# Nanobody mutations against a Clupeocephala nuclear receptor domain-containing protein

The target was a nuclear receptor domain-containing protein from Clupeocephala.

Target sequence: MSGYIPSYLDRDELCVVCGDKATGYHYRCITCEGCKGFFRRTIQKNLNPTYACKYEGKCVIDKVTRNQCQECRFKKCIAVGMATDSVLFVCSYQL

Starting nanobody, numbered sequentially: EVQLQASGGGLVQPGGSLRLSCAASGITSIIFKMSWYRQAPGKQREVVATINILGTPKYQDSVEGRFTISRDMAKNTVYLQMNSLKPEDTAVYFCNADDVLRTDYDYWGQGTQVTVSS

Structure prediction before any mutation:
Amino acid sequence: MSGYIPSYLDRDELCVVCGDKATGYHYRCITCEGCKGFFRRTIQKNLNPTYACKYEGKCVIDKVTRNQCQECRFKKCIAVGMATDSVLFVCSYQL
Amino acid sequence: EVQLQASGGGLVQPGGSLRLSCAASGITSIIFKMSWYRQAPGKQREVVATINILGTPKYQDSVEGRFTISRDMAKNTVYLQMNSLKPEDTAVYFCNADDVLRTDYDYWGQGTQVTVSS
Repeated sequence: MSGYIPSYLDRDELCVVCGDKATGYHYRCITCEGCKGFFRRTIQKNLNPTYACKYEGKCVIDKVTRNQCQECRFKKCIAVGMATDSVLFVCSYQL
Repeated sequence: EVQLQASGGGLVQPGGSLRLSCAASGITSIIFKMSWYRQAPGKQREVVATINILGTPKYQDSVEGRFTISRDMAKNTVYLQMNSLKPEDTAVYFCNADDVLRTDYDYWGQGTQVTVSS
């Protein structure tokens, strides 16, 4: 089991979105299950238009605050490089 | 430096149409969303339409069915097609771009005046 897992998965890797314990490589990033599920639901159900930051779009996202602002959590998912095929297409076209 | 320039405003009669453009320059990363806002004299600035990273639009209730937001991703330009204009639509229109990597890209360009009167 452990011999076939990438070495970074054996080192208590942290979610690149929120800093919680990572569970693996999800949507092209090392993430926890929470950020994996959040990103998947947001894309599959097109939920981003329903998110609205109550502040200035600059909320800190960590393991204790990540549920306080869905818009900023999703923005951070994109910023760290989480992707599906549809998100990759949009990002590549802009670049 | 990020610069946003809104254009296409003017004077039109009720029922008329205008197409606004907003070109963004200096953006070096991914645009998370682009928005049109407006501000009438003596009123607070309000969001009119937003287009997110997936191209999904969202509209203020008072303009839905009359206004259409669209974008040209190759030019980093957003458009607002305004149809069936009413005197209540009179305002300065501004655009805003939200960049995923820069929290200081919340920049408001100079607006373009839209005046709807007989």

All structures and binding outcomes here were predicted by computer, not measured.

## I31N

The first mutation replaced CDR1 residue I31, whose backbone hydrogen-bonded to target Q94. This mutant was predicted to bind far worse than the starting design, which remained the incumbent. It could not be placed reliably on the target. Asparagine can make the same backbone bond, so isoleucine's branched, hydrophobic side chain may have helped shape the loop.

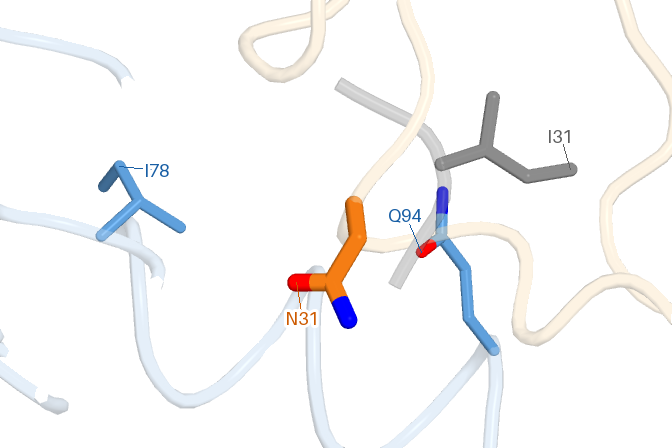
I31N overlaid on the earlier pose near target I78 and Q94, with the old side chain gray, the new one orange and target residues blue. Each close-up shows one of several predicted models, with close polar atoms joined by dashes; only those that persist from model to model count as bonds in the text.

## G55L + L101K

G55 in CDR2 had no persistent target contact, and L101 in CDR3 only grazed target A79. Together, the mutations strengthened predicted binding and were carried forward. K101 hydrogen-bonded to the A79 backbone, which leucine's side chain cannot do, while L55 still lacked a consistent partner. Binder I53 gained packing against target I78, and the backbone of binder R102 bonded to target K75. Neither mutation was tested alone, so the credit could not be divided.

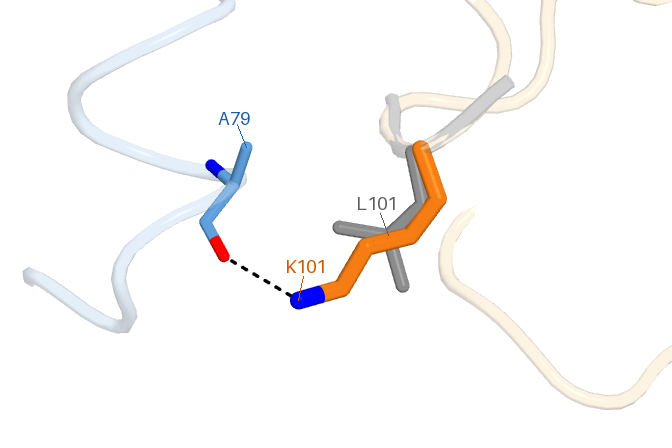
L101K beside target A79.

## F32D + K101R

F32 in CDR1 rested against target helix residues E71, F74 and K75, and binder K101 bonded to the target A79 backbone. The modelled interface after F32D + K101R was far less stable than the incumbent's, and no dependable pose emerged. Aspartate removed a ring and probably put negative charge near E71, a plausible cause, although K101R may have contributed.

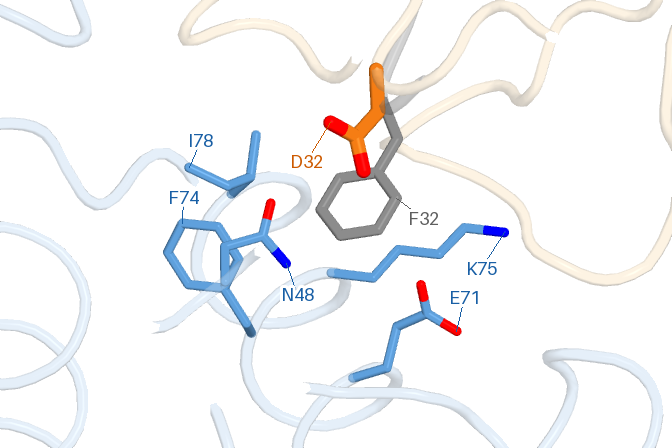
F32D overlaid on the earlier pose among target N48, E71, F74, K75 and I78.

## F32M

Methionine next replaced the binder ring that lay against target E71, F74 and K75. Predicted binding worsened sharply, leaving the pose uncertain. Hydrophobicity alone was apparently insufficient, perhaps because a flexible chain cannot reproduce a ring's flat, rigid surface.

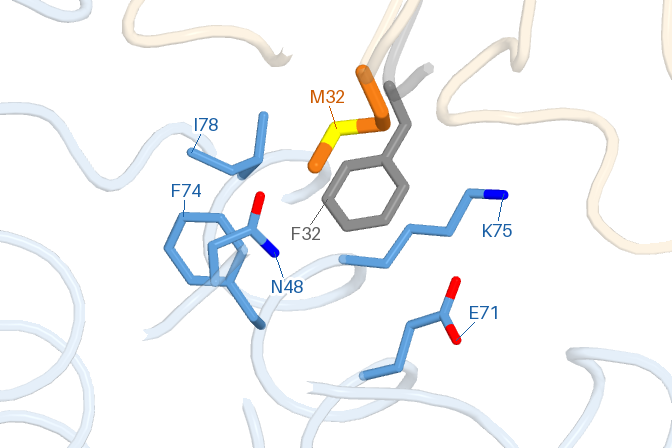
F32M among target N48, E71, F74, K75 and I78.

## I27Y

I27 in CDR1 brushed Q94 and L95 at the end of the target chain. Under I27Y, predicted affinity went down, and the incumbent stayed. Tyrosine packed against Q94, but binder I53 lost target I78. The new peripheral contact may not have repaid the loss of hydrophobic packing on the helix.

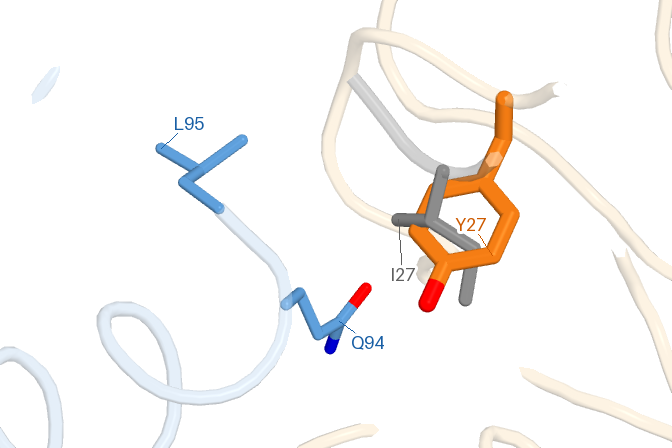
I27Y beside target Q94 and L95.

## T56S

T56 in CDR2 leaned on target loop residue P49. The computed outcome for T56S was a gain, making this mutant the incumbent. S56 hydrogen-bonded to target N46 instead. Serine retains threonine's hydroxyl without its methyl group, which may have eased a close approach to the loop.

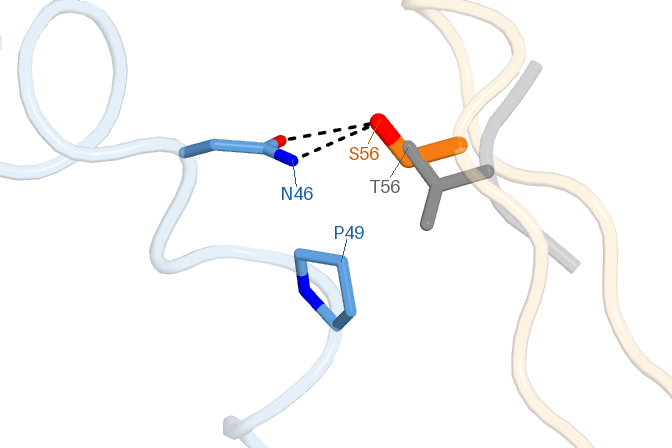
T56S beside target N46 and P49.

## N52R

N52 in CDR2 both packed against and hydrogen-bonded to target N48. The N52R mutant was predicted to bind better and became the incumbent. Arginine formed a salt bridge with target E71 and a hydrogen bond to the target Y51 backbone, suggesting that its length and charge let it link helix and loop.

Neighboring contacts shifted too. Binder L54 gained a backbone bond to target N48 and packing on F74, and binder L55 settled against target P49. Binder I53, S56 and R71 lost contacts with target I78, N46 and Q94, respectively.

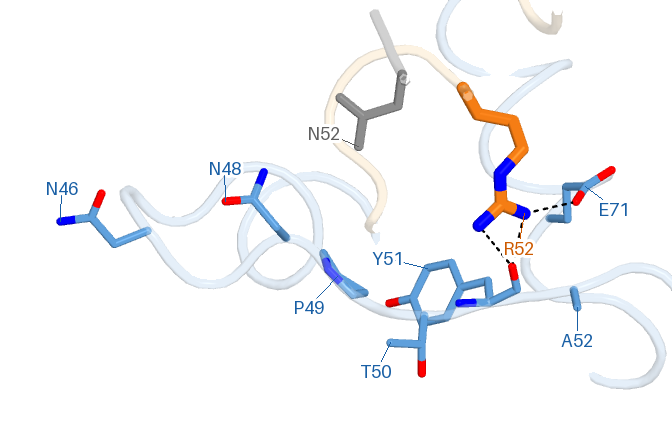
N52R with target N46, N48 through A52, and E71.

## S56I

Binder S56 now hydrogen-bonded to the backbones of target N48 and P49 and rested on T50. S56I greatly weakened predicted binding. Isoleucine packed against target N46 and N48 without those bonds, and binder L55 lost target P49. With T56S, this suggested that the position suits a small hydroxyl-bearing residue better than a branched one.

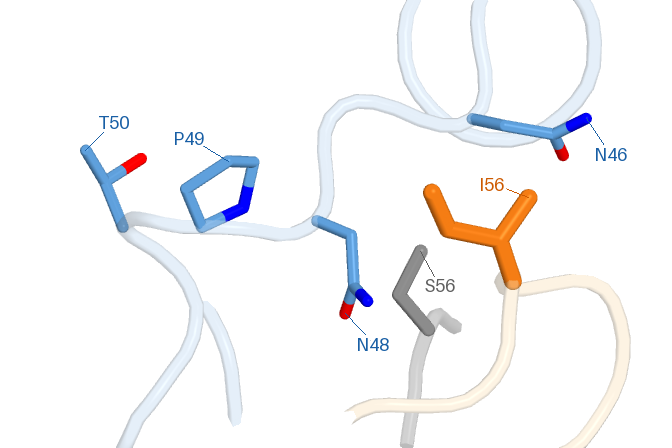
S56I beside target N46, N48, P49 and T50.

## F32Y

This mutation added a hydroxyl to the binder ring contacting target E71, F74 and K75. The interface after F32Y was computed to be far less stable, with no trustworthy pose. Aromaticity was therefore not enough. A hydroxyl at the ring's tip may have been crowded, or buried without a partner.

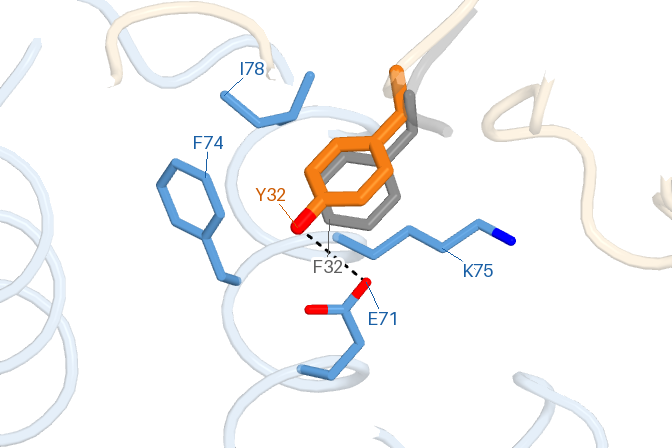
F32Y among target E71, F74, K75 and I78.

## F32G

Glycine removed the binder side chain that covered target E71, F74 and K75. Modelled binding worsened greatly, and again the pose was unresolved. The mutation probably left a gap against the helix and loosened CDR1.

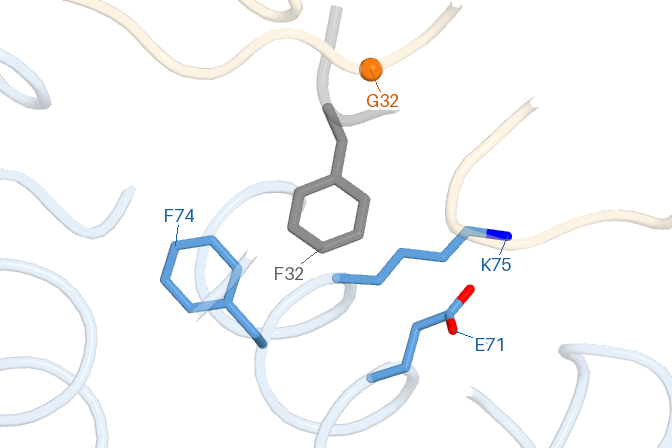
F32G beside target E71, F74 and K75.

## D104G

D104 in CDR3 made only glancing contact with target K58. Under D104G, predicted affinity fell steeply. G104 had no lasting target contact, and in CDR2, L54 and S56 lost their bonds to target N48 while L55 lost P49. The original contact did not explain so large an effect. Greater CDR3 flexibility or lost attraction to K58 may have shifted the nanobody.

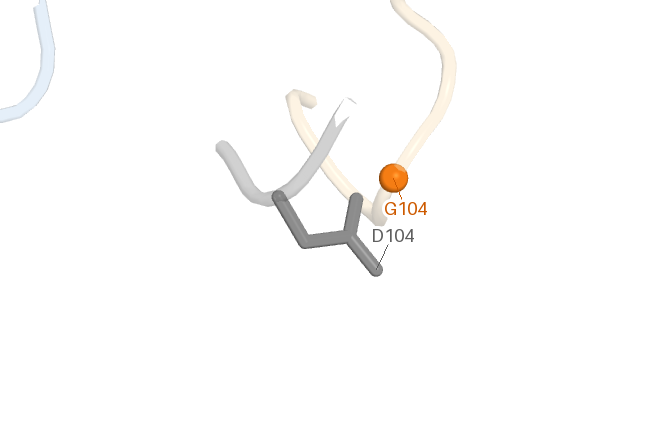
D104G with the earlier binder overlaid on the new pose and no target residue close enough to draw.

## R52Q

Binder R52 bridged the target's E71 side chain and Y51 backbone. Relative to the incumbent, the predicted outcome for R52Q was a large loss. Glutamine, shorter and neutral, scarcely reached either partner, and binder L54 and S56 lost their bonds to target N48. Binder L55 exchanged target Y51 for T42, and binder I53 picked up target F74 and V90. This packing apparently could not replace the polar network around arginine.

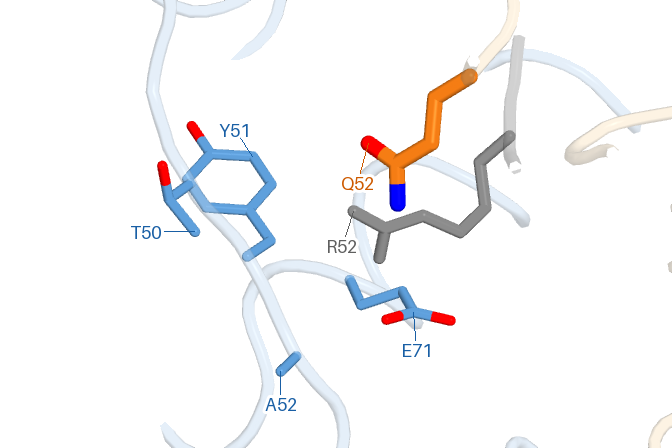
R52Q near target T50, Y51, A52 and E71.

## V100I

V100 in CDR3 sat against target helix residues K75, I78 and A79. The V100I mutant was predicted to bind about as well as the incumbent, which was retained. Isoleucine kept the same partners, while binder I30 lost target I78. The site seemed to accommodate an extra carbon without net benefit.

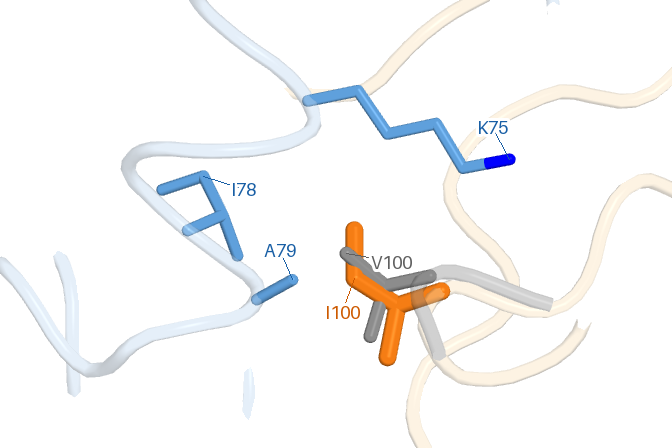
V100I against target K75, I78 and A79.

## I31L + D98E

Binder I31 by now touched target Q94 only lightly, and D98 in CDR3 formed a salt bridge with target K75. The pair weakened predicted binding severely and yielded no reliable pose. Both mutations preserved chemical character, so altered branching at 31 or extra length at 98 may have mattered. Their effects could not be separated.

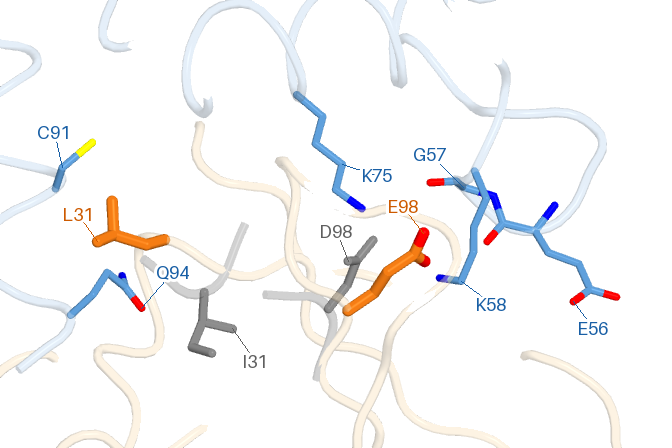
I31L + D98E overlaid on the earlier pose near target E56, G57, K58, K75, C91 and Q94.

## L54T

L54 in CDR2 packed against target F74 and V87, and its backbone bonded to target N48. The modelled interface after L54T was much less stable, and the nanobody's position was uncertain. Shorter, more polar threonine probably could not cover this hydrophobic patch.

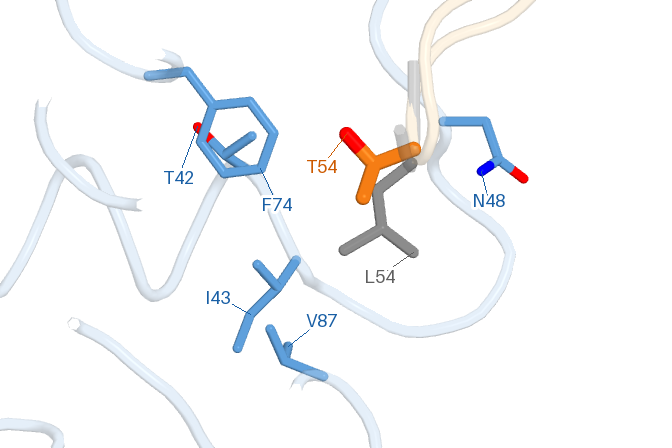
L54T overlaid on the earlier pose among target T42, I43, N48, F74 and V87.

## F32W

Tryptophan replaced binder F32, which still lay against target E71, F74 and K75. Predicted binding improved, and the mutation was kept. W32 packed on F74 and K75, while binder R52 added packing on E71. Binder K33 lost its E71 salt bridge, binder V100 lost K75, and binder K101 traded its bond to target A79 for packing there. The broader ring system may have covered the helix better, offering an aromatic face without tyrosine's protruding hydroxyl.

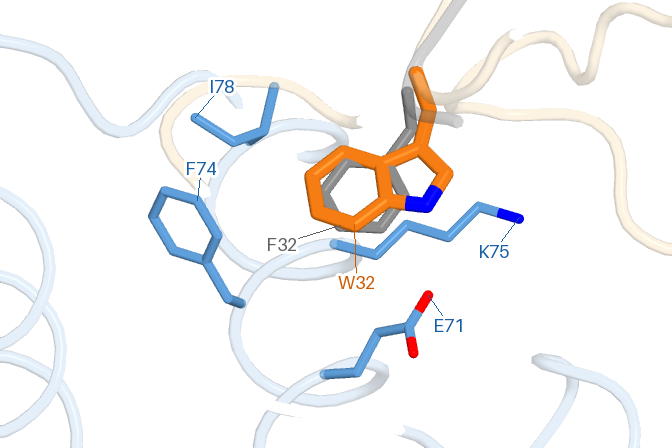
F32W among target E71, F74, K75 and I78.

## Final design and target preferences

The best design carried F32W + N52R + G55L + T56S + L101K. It had a confidently modelled interface and was predicted to bind far better than the starting nanobody.

Final sequence: EVQLQASGGGLVQPGGSLRLSCAASGITSIIWKMSWYRQAPGKQREVVATIRILLSPKYQDSVEGRFTISRDMAKNTVYLQMNSLKPEDTAVYFCNADDVKRTDYDYWGQGTQVTVSS

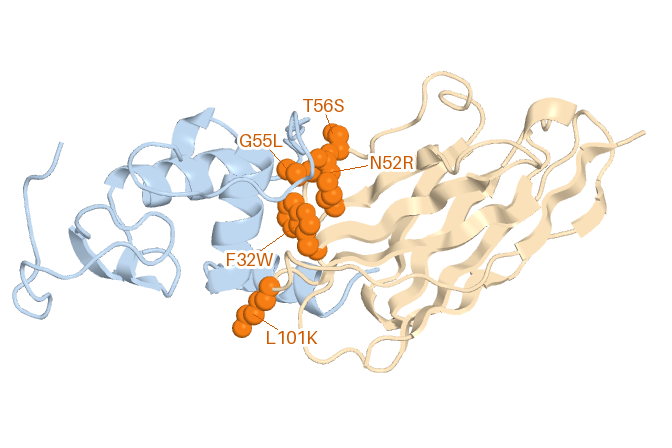
The final complex, with the target pale blue, the binder pale orange and side chains that differ from the start as orange spheres.

The predictions favored hydrophobic coverage of the target's helical surface. Tryptophan, followed by phenylalanine, suited binder position 32 against target F74 and K75. Leucine suited binder position 54 against F74, and valine or isoleucine suited 100 against target I78 and A79.

Along the target loop from N48 to Y51, they favored hydrogen bonds to the backbone, supplied by a small serine at binder position 56 and a long, positive arginine at 52 that also paired with target E71. Binder L55 ultimately packed on target P49, Y51 and F74, although its benefit was never separated from that of K101.

The predictions disfavored glycine, methionine or tyrosine at binder position 32, and probably aspartate. They also disfavored tyrosine at 27, glutamine at 52, threonine at 54 and isoleucine at 56. Finally, they favored retaining binder I31 and D104, whose sparse side-chain contacts understated the predicted cost of the replacements tried.